The binder covered a mostly nonpolar surface, formed by helices and the exposed edge of a β-sheet, on the ligand-binding domain of an archaeal AsnC/Lrp transcription regulator.

The target sequence: MRRLELMELSGSVKAVLHLFVESGKLEDVCERLAKLPQTLDVYEVTGEYDIIAIIAVSSVEELRKFTSKVLPSVEGVKSSVTSVILHTHKRNGVETWE

The starting design, a 92-residue minibinder: GEFEIKYGDSVFRGYESDDSVMLVPDIPLGADPEPFWLLVALMLLSKNRKKVFAIFKKAGEEVKNNPNASDEETEKIILKYAGEAEAVVKAQ

Backbone model:
Amino acid sequence: MRRLELMELSGSVKAVLHLFVESGKLEDVCERLAKLPQTLDVYEVTGEYDIIAIIAVSSVEELRKFTSKVLPSVEGVKSSVTSVILHTHKRNGVETWE
Amino acid sequence: GEFEIKYGDSVFRGYESDDSVMLVPDIPLGADPEPFWLLVALMLLSKNRKKVFAIFKKAGEEVKNNPNASDEETEKIILKYAGEAEAVVKAQ
């Protein structure tokens, strides 16, 4: 299918997950997320969400699979919002090129 | 600039300032709105973010103007504009 080809050819993708979790599940969800191979960072945060996680996948199709299959399998997640990173201007205190 | 595309229980939002674009597929757990992922892929492949963003804005306006459309009808609207964005990507 033409759609699948585009999603597989997109190249690597990073995304910011904003997670809302069930009461009492925060530590369990963080631990589960931290063990996933796609996860680069997991933060407990203040504000509107409970967790911010940075993930990296090899394509948009892999991001779709992560959000549709992997995330729902994590017990304790109530909802999520995913922000796709289109360009990284600075990482770990170092400005990026290209 | 900004847009919102509602599809099923999911919402694809986009935000634009000067030279930056942010895409936010707001998807309930367990949902799988495939058309949104196509739009994400097209933006990532694009070298002309402003043109693609404007196309996505038109998609959002048309979806908003058809609030009684079924999911199938809404998908057809989204795919129409995905085709426009694909043409931009192919021309680069």

All structures and binding effects described here were computed rather than measured. Each step placed mutations in the binder and was compared with the running best, initially the starting design.

The first step, p.Val21Ile + p.Trp37Tyr, changed a strand valine lying against target Leu86 and a first-helix tryptophan resting on target Val60, Leu63, Arg64 and Thr67. The predicted effect on binding was favorable, and the variant became the running best. Ile21 kept its contact, while Tyr37 retained most of the packing and hydrogen-bonded to Thr67. A ring with a polar tip plausibly suited this partly polar site, although either mutation could have contributed.

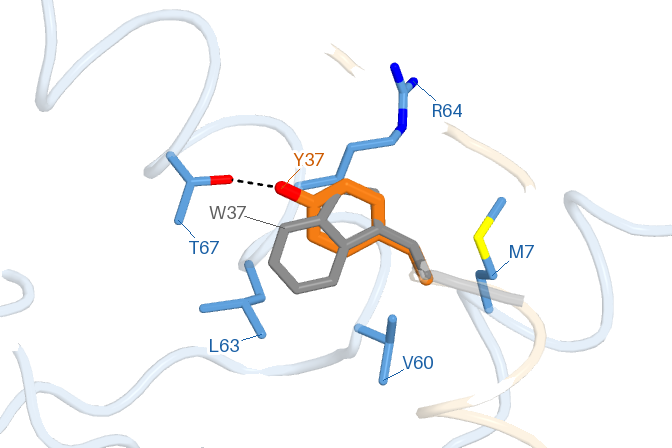
The p.Trp37Tyr site beside target Val60, Leu63, Arg64 and Thr67, with the old side chain gray, the new one orange and target residues blue. Here and below, any dashes link polar atoms that lie close in one sampled model; the text counts only contacts that most of the models share.

In p.Ile27Tyr + p.Leu29Tyr + p.Leu44Phe, loop residue Ile27 had grazed target Ser80, Leu29 had nestled among target Leu71, Pro72, Val77, Lys78 and Ser79, and first-helix Leu44 had met target Val13 and Leu86. Here the mutations lowered predicted binding. No reliable complex emerged, perhaps because the rings crowded sites shaped around aliphatic side chains.

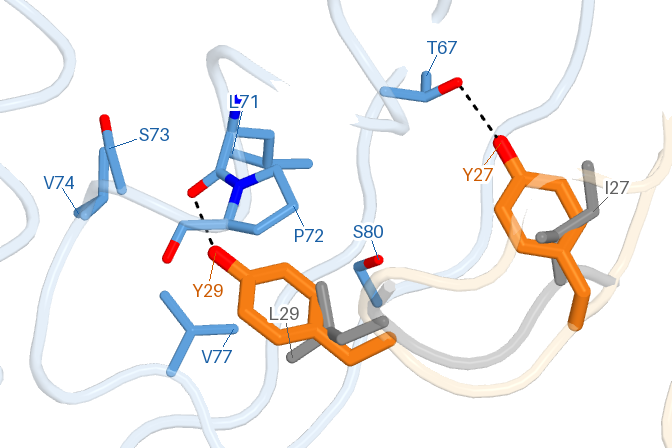
The p.Leu29Tyr and p.Ile27Tyr sites near target Leu71, Pro72, Val77 and Ser80.

The pair p.Leu38Arg + p.Leu42Phe altered the first helix, where Leu38 lay on target Arg3 and Leu6 and Leu42 brushed that same leucine. For this variant, predicted binding deteriorated sharply. Its placement was uncertain, but a positive charge beside Arg3 could have been repelled.

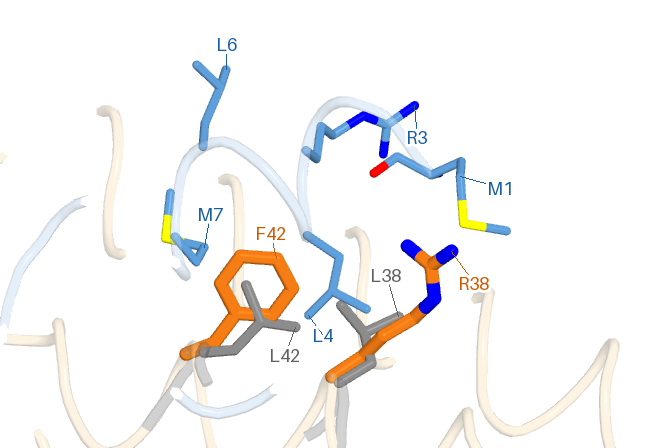
The p.Leu38Arg and p.Leu42Phe sites near target Arg3, Leu6 and Met7.

Next, p.Tyr37Leu + p.Met43Tyr + p.Glu86Gln replaced the tyrosine bonded to target Thr67, a methionine against target Leu86 and a third-helix glutamate against target Met1. The computed verdict was strongly unfavorable, with no dependable docking. Leucine lacked both the ring and the hydroxyl of Tyr37, one possible cause among several.

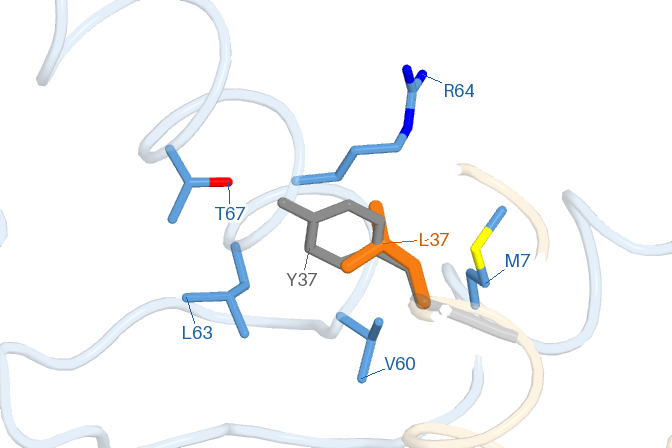
The p.Tyr37Leu site near target Val60, Arg64 and Thr67, with the variant laid onto the earlier design's pose.

With p.Ile21Gln + p.Ala41Trp, the residues exchanged were the isoleucine on target Leu86 and a first-helix alanine facing target Met7 and Val60. Here the pair greatly lowered expected binding. The binder found no convincing position, suggesting that tryptophan overfilled the alanine's space or that polar glutamine poorly suited Leu86.

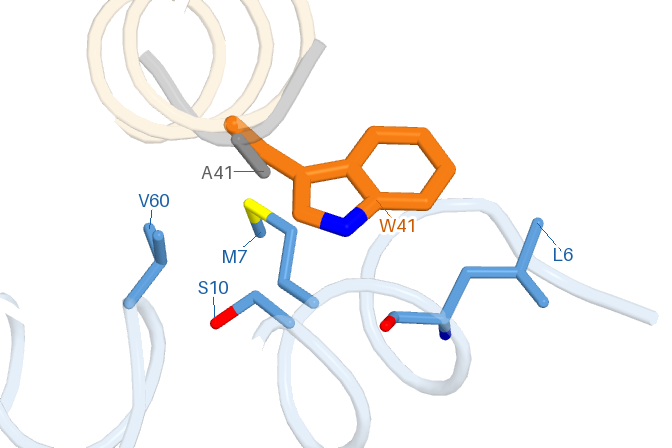
The p.Ala41Trp site among target Leu6, Met7, Ser10 and Val60.

The step p.Leu29Ala + p.Glu86Leu concerned the loop leucine beside target Leu71 and Val77 and the glutamate on target Met1. Binding probably deteriorated, by the prediction. Ala29 made no lasting contact, and Tyr37 lost its hydrogen bond. The binder's new Leu86 reached target Leu6, but this apparently could not offset the vacated hydrophobic patch.

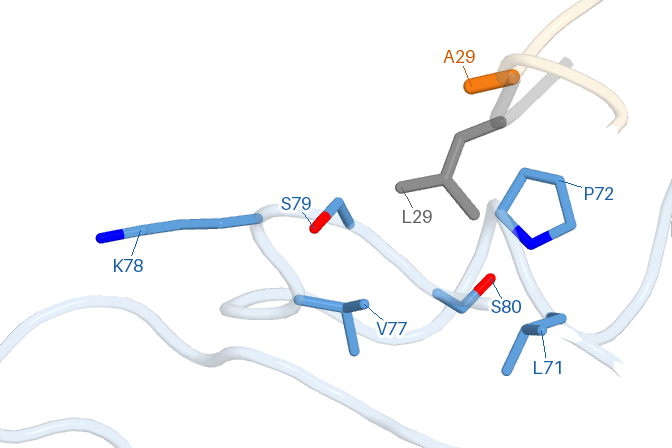
The p.Leu29Ala site near target Leu71, Pro72, Val77, Lys78 and Ser79.

In p.Leu29Ser + p.Tyr37Trp + p.Leu44Phe, the outgoing residues had covered the target around Val77, Thr67 and Val13, respectively. The predicted effect was unfavorable, and the binding mode was unresolved. Small, polar serine may have left the loop's patch bare, though its effect could not be separated from the others.

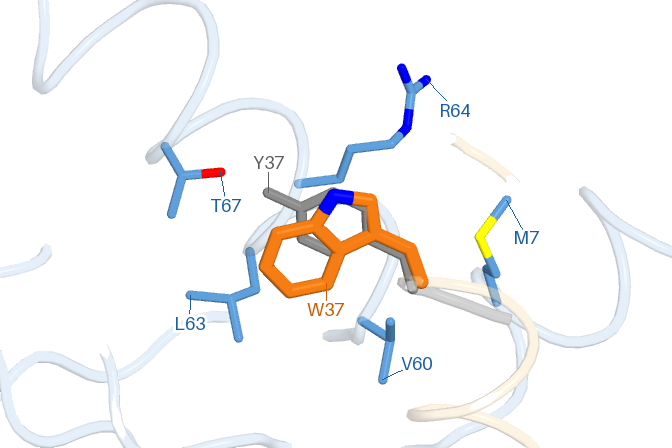
The p.Tyr37Trp site near target Val60, Leu63, Arg64 and Thr67.

For p.Leu44Tyr + p.Leu45Lys + p.Val89Ile, Leu44 had touched target Val13 and Leu86, Leu45 had rested on target Ser10, and third-helix Val89 had no regular partner. Here the combination lowered modelled binding. Yet Tyr44 added packing on target Val84 and a hydrogen bond to the target's Ile85 backbone, Lys45 shifted to target Met1 and Leu6, and Ile89 stayed clear. These contacts did not explain the decline, although burying polar groups may have carried a cost.

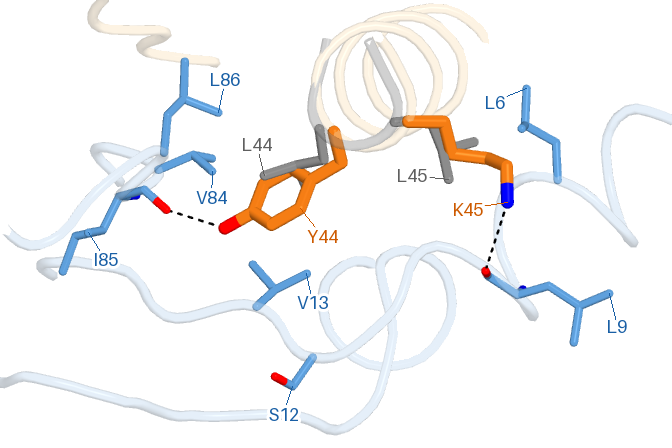
The p.Leu44Tyr and p.Leu45Lys sites near target Leu6, Val13, Val84, Ile85 and Leu86.

The pair p.Asp32Ile + p.Leu44Ile changed that same Leu44 and a loop aspartate that touched target Ser68 and formed a salt bridge with target Arg64. Predicted binding deteriorated severely, leaving no trustworthy arrangement. Isoleucine could not supply the charge pairing, and its β-branch may also have fitted poorly in the helix at position 44.

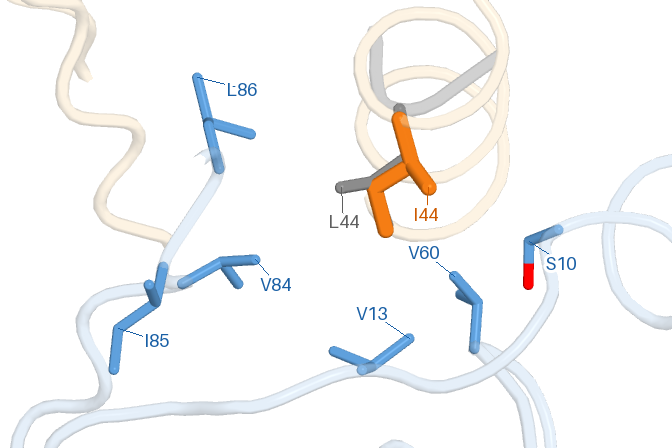
The p.Leu44Ile site near target Val13, Val84 and Leu86.

In p.Asp26Asn + p.Asp32Gln, amides replaced a strand aspartate skimming target Ser80 and Val81 and the aspartate paired with Arg64. The computed call was unfavorable. Asn26 behaved like its predecessor, but Gln32 kept only Ser68, while Glu34 and Tyr37 left target Met7 and Leu63, respectively. The missing salt bridge was the likeliest cause.

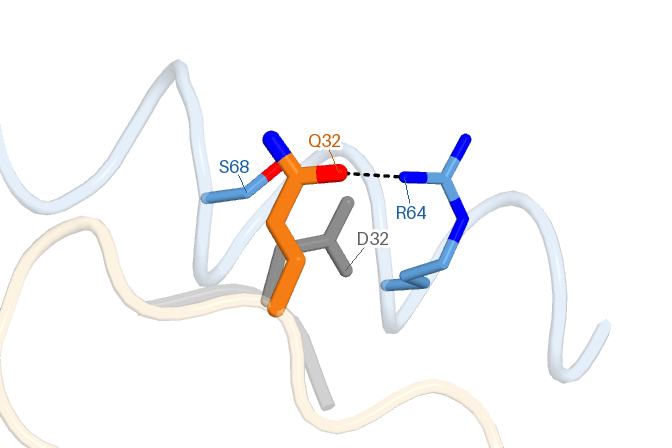
The p.Asp32Gln site beside target Arg64 and Ser68.

The step p.Glu34Met + p.Ala41Phe involved first-helix residues that both touched target Met7, with Ala41 also meeting target Val60. Here expected binding fell steeply, and the complex could not be placed with confidence. As with tryptophan, a rigid ring at position 41 may have held the helix off the target.

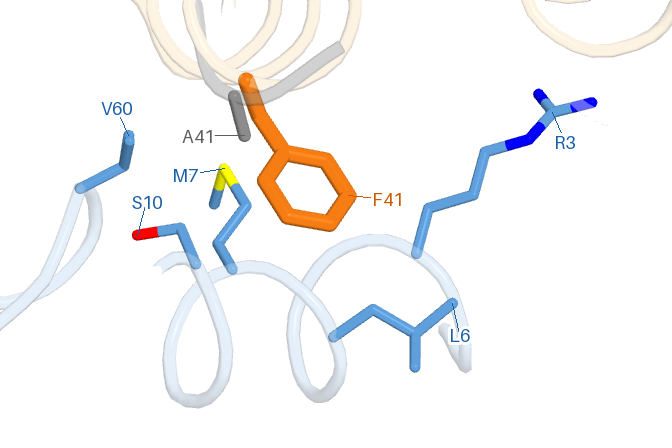
The p.Ala41Phe site near target Leu6, Met7, Ser10 and Val60.

Then p.Leu23Val + p.Ala41Arg changed that alanine and a strand residue whose backbone hydrogen-bonded to the backbone of target Val84. For this variant, predicted binding deteriorated. Val23 preserved the bond, and Arg41 kept Val60 and gained a salt bridge to target Glu61. However, Leu38 lost target Arg3 and Leu6, and both Arg41 and Glu34 missed Met7. Despite new contacts elsewhere, the long side chain seemed to have unseated the helix.

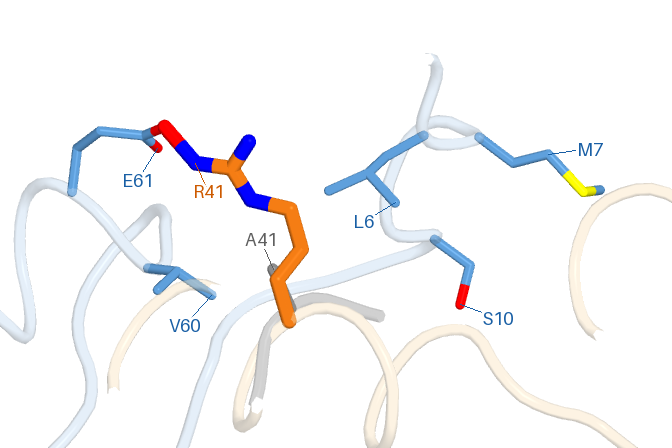
The p.Ala41Arg site near target Met7, Val60 and Glu61.

In p.Ala31Asp + p.Arg49Trp, the loop alanine had scarcely reached target Ser68, and the second-helix arginine had hydrogen-bonded to the backbone of target Leu86. The predicted effect was neutral, so the running best stood. Asp31 remained marginal and Trp49 had no persistent partner, suggesting that the arginine's bond was worth little.

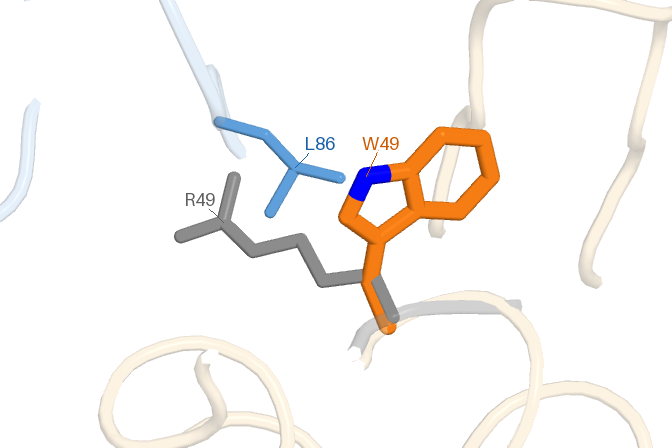
The p.Arg49Trp site near target Leu86.

The step p.Phe12Met + p.Glu16Ser + p.Pro25Leu changed two second-strand residues without steady target contacts and a third-strand proline that grazed target Thr82. Here the mutations greatly raised predicted binding, and all were carried into the new running best. Leu25 formed a backbone hydrogen bond with Thr82, and Asp26 settled on target Val81, though Leu29 left Leu71. Proline lacks a backbone NH, so its removal probably extended the pairing between binder and target strands. Met12 and Ser16 stayed off the interface, but indirect contributions remained possible.

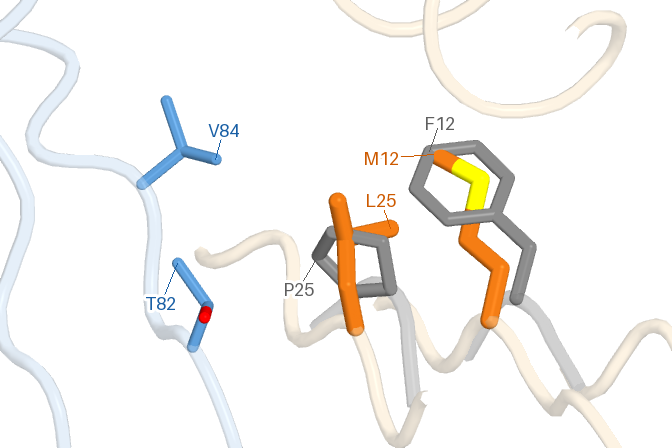
The p.Pro25Leu and p.Phe12Met sites, with target Thr82 and Val84.

The pair p.Val40Asp + p.Met43Leu altered first-helix residues lying against target Val84 and Leu86, respectively. Modelled binding deteriorated drastically, and no credible pose remained. Burying a carboxylate against valine would be costly, which made Asp40 the main suspect.

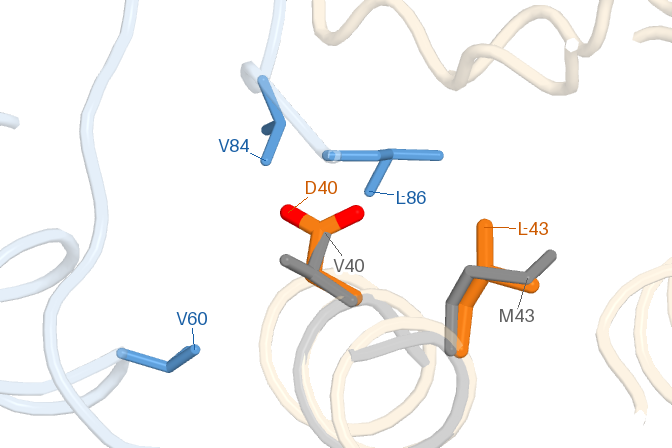
The p.Val40Asp and p.Met43Leu sites near target Val60, Val84 and Leu86, with the variant laid onto the earlier design's pose.

In p.Leu23Ile + p.Gly30Ala, the leucine had paired through its backbone with target Val84, and the loop glycine had lightly touched target Pro72. The computed call was neutral, and neither mutation was kept. Ile23 maintained the bond, as expected of a main-chain interaction. Ala30 packed against Pro72 and Leu29 regained Leu71, without evident benefit.

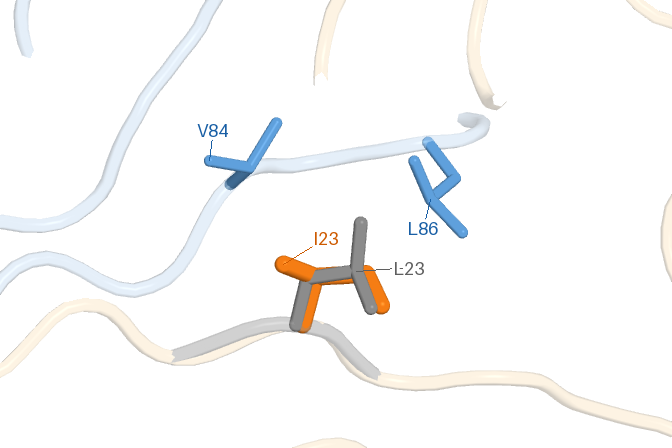
The p.Leu23Ile site beside target Val84 and Leu86.

The reversions p.Leu25Pro + p.Tyr37Trp replaced the leucine bonded to target Thr82 and the tyrosine then lying on target Val60, Leu63 and Arg64. Here predicted binding dropped heavily. Trp37 covered the same residues plus Thr67, but Pro25 merely leaned on target Val84, without the backbone bond, and Asp26 lost Val81. This supported the importance of strand pairing without isolating it.

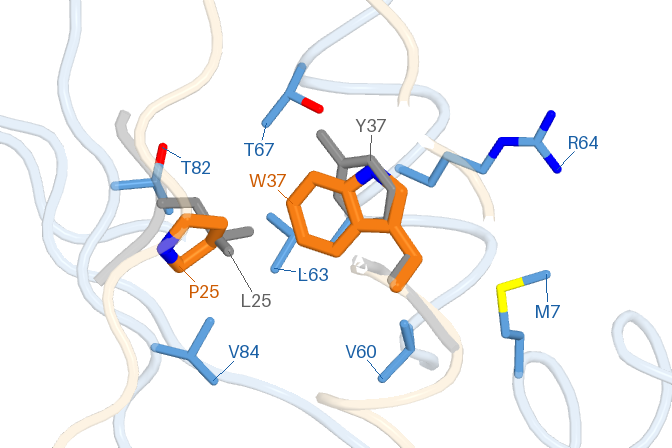
The p.Tyr37Trp and p.Leu25Pro sites near target Val60, Arg64, Thr67, Thr82 and Val84.

For p.Glu34Asp + p.Leu44Asn + p.Leu79Trp, Glu34 had lain on target Met7 and Arg64, Leu44 on target Leu86, and third-helix Leu79 on target Arg3. Expected binding deteriorated. Asp34 formed a salt bridge with Arg64 but lost Met7, Asn44 traded Leu86 for a hydrogen bond to the target's Ser10 backbone, and Trp79 stayed on Arg3. The polar gains apparently failed to repay the lost nonpolar packing.

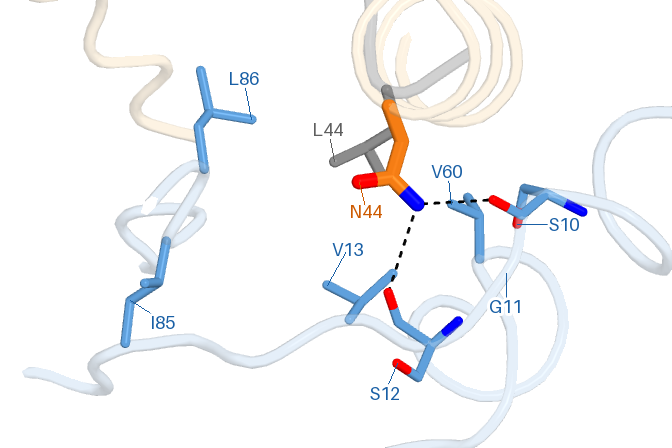
The p.Leu44Asn site near target Ser10, Val13 and Leu86.

The pair p.Ala31Lys + p.Pro35Glu changed the alanine skimming target Ser68 and a first-helix proline with no stable target contact. The predicted effect was favorable, and the variant became the running best. Lys31 still only brushed Ser68, and Glu35 just reached target Arg3. Such slight contacts did not explain the gain, though attraction to Arg3 or a steadier helix may have helped.

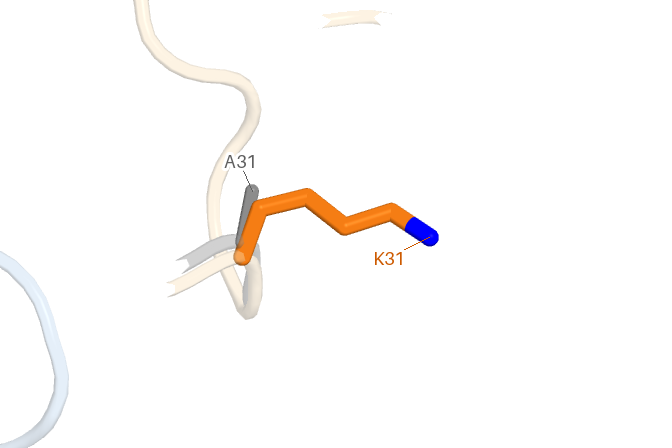
The p.Ala31Lys site, with no target residue close enough to be drawn.

That variant was the best overall, with a confidently modelled interface and far better predicted binding than the start. It carried p.Phe12Met + p.Glu16Ser + p.Val21Ile + p.Pro25Leu + p.Ala31Lys + p.Pro35Glu + p.Trp37Tyr.

Its sequence: GEFEIKYGDSVMRGYSSDDSIMLVLDIPLGKDPEEFYLLVALMLLSKNRKKVFAIFKKAGEEVKNNPNASDEETEKIILKYAGEAEAVVKAQ

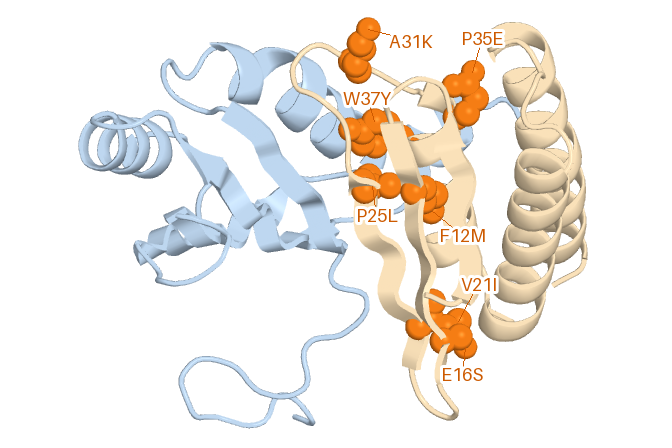
The whole final complex, with the target pale blue, the binder pale orange and side chains that differ from the start as orange spheres.

The predictions favored a binder strand pairing through positions 23 and 25 with the backbone of target Val84 and Thr82, with no proline at 25 and with Ile21 against target Leu86. In the loop, they favored leucine at 29 on the patch around target Val77 and an acid at 32 opposite target Arg64. Along the first helix, they favored tyrosine at 37 reaching target Thr67, a small residue at 41 facing target Met7 and Val60, and aliphatic side chains at 38, 40 and 44 covering target Leu6, Val84, Val13 and Leu86.

Because mutations always came in combination, these preferences remained inferences. The changes to avoid, as the predictions had it, were bulk at 41, charge at 38 or 40, loss of the acid at 32, and replacement of leucine at 29 or 44, even where that replacement offered a new hydrogen bond.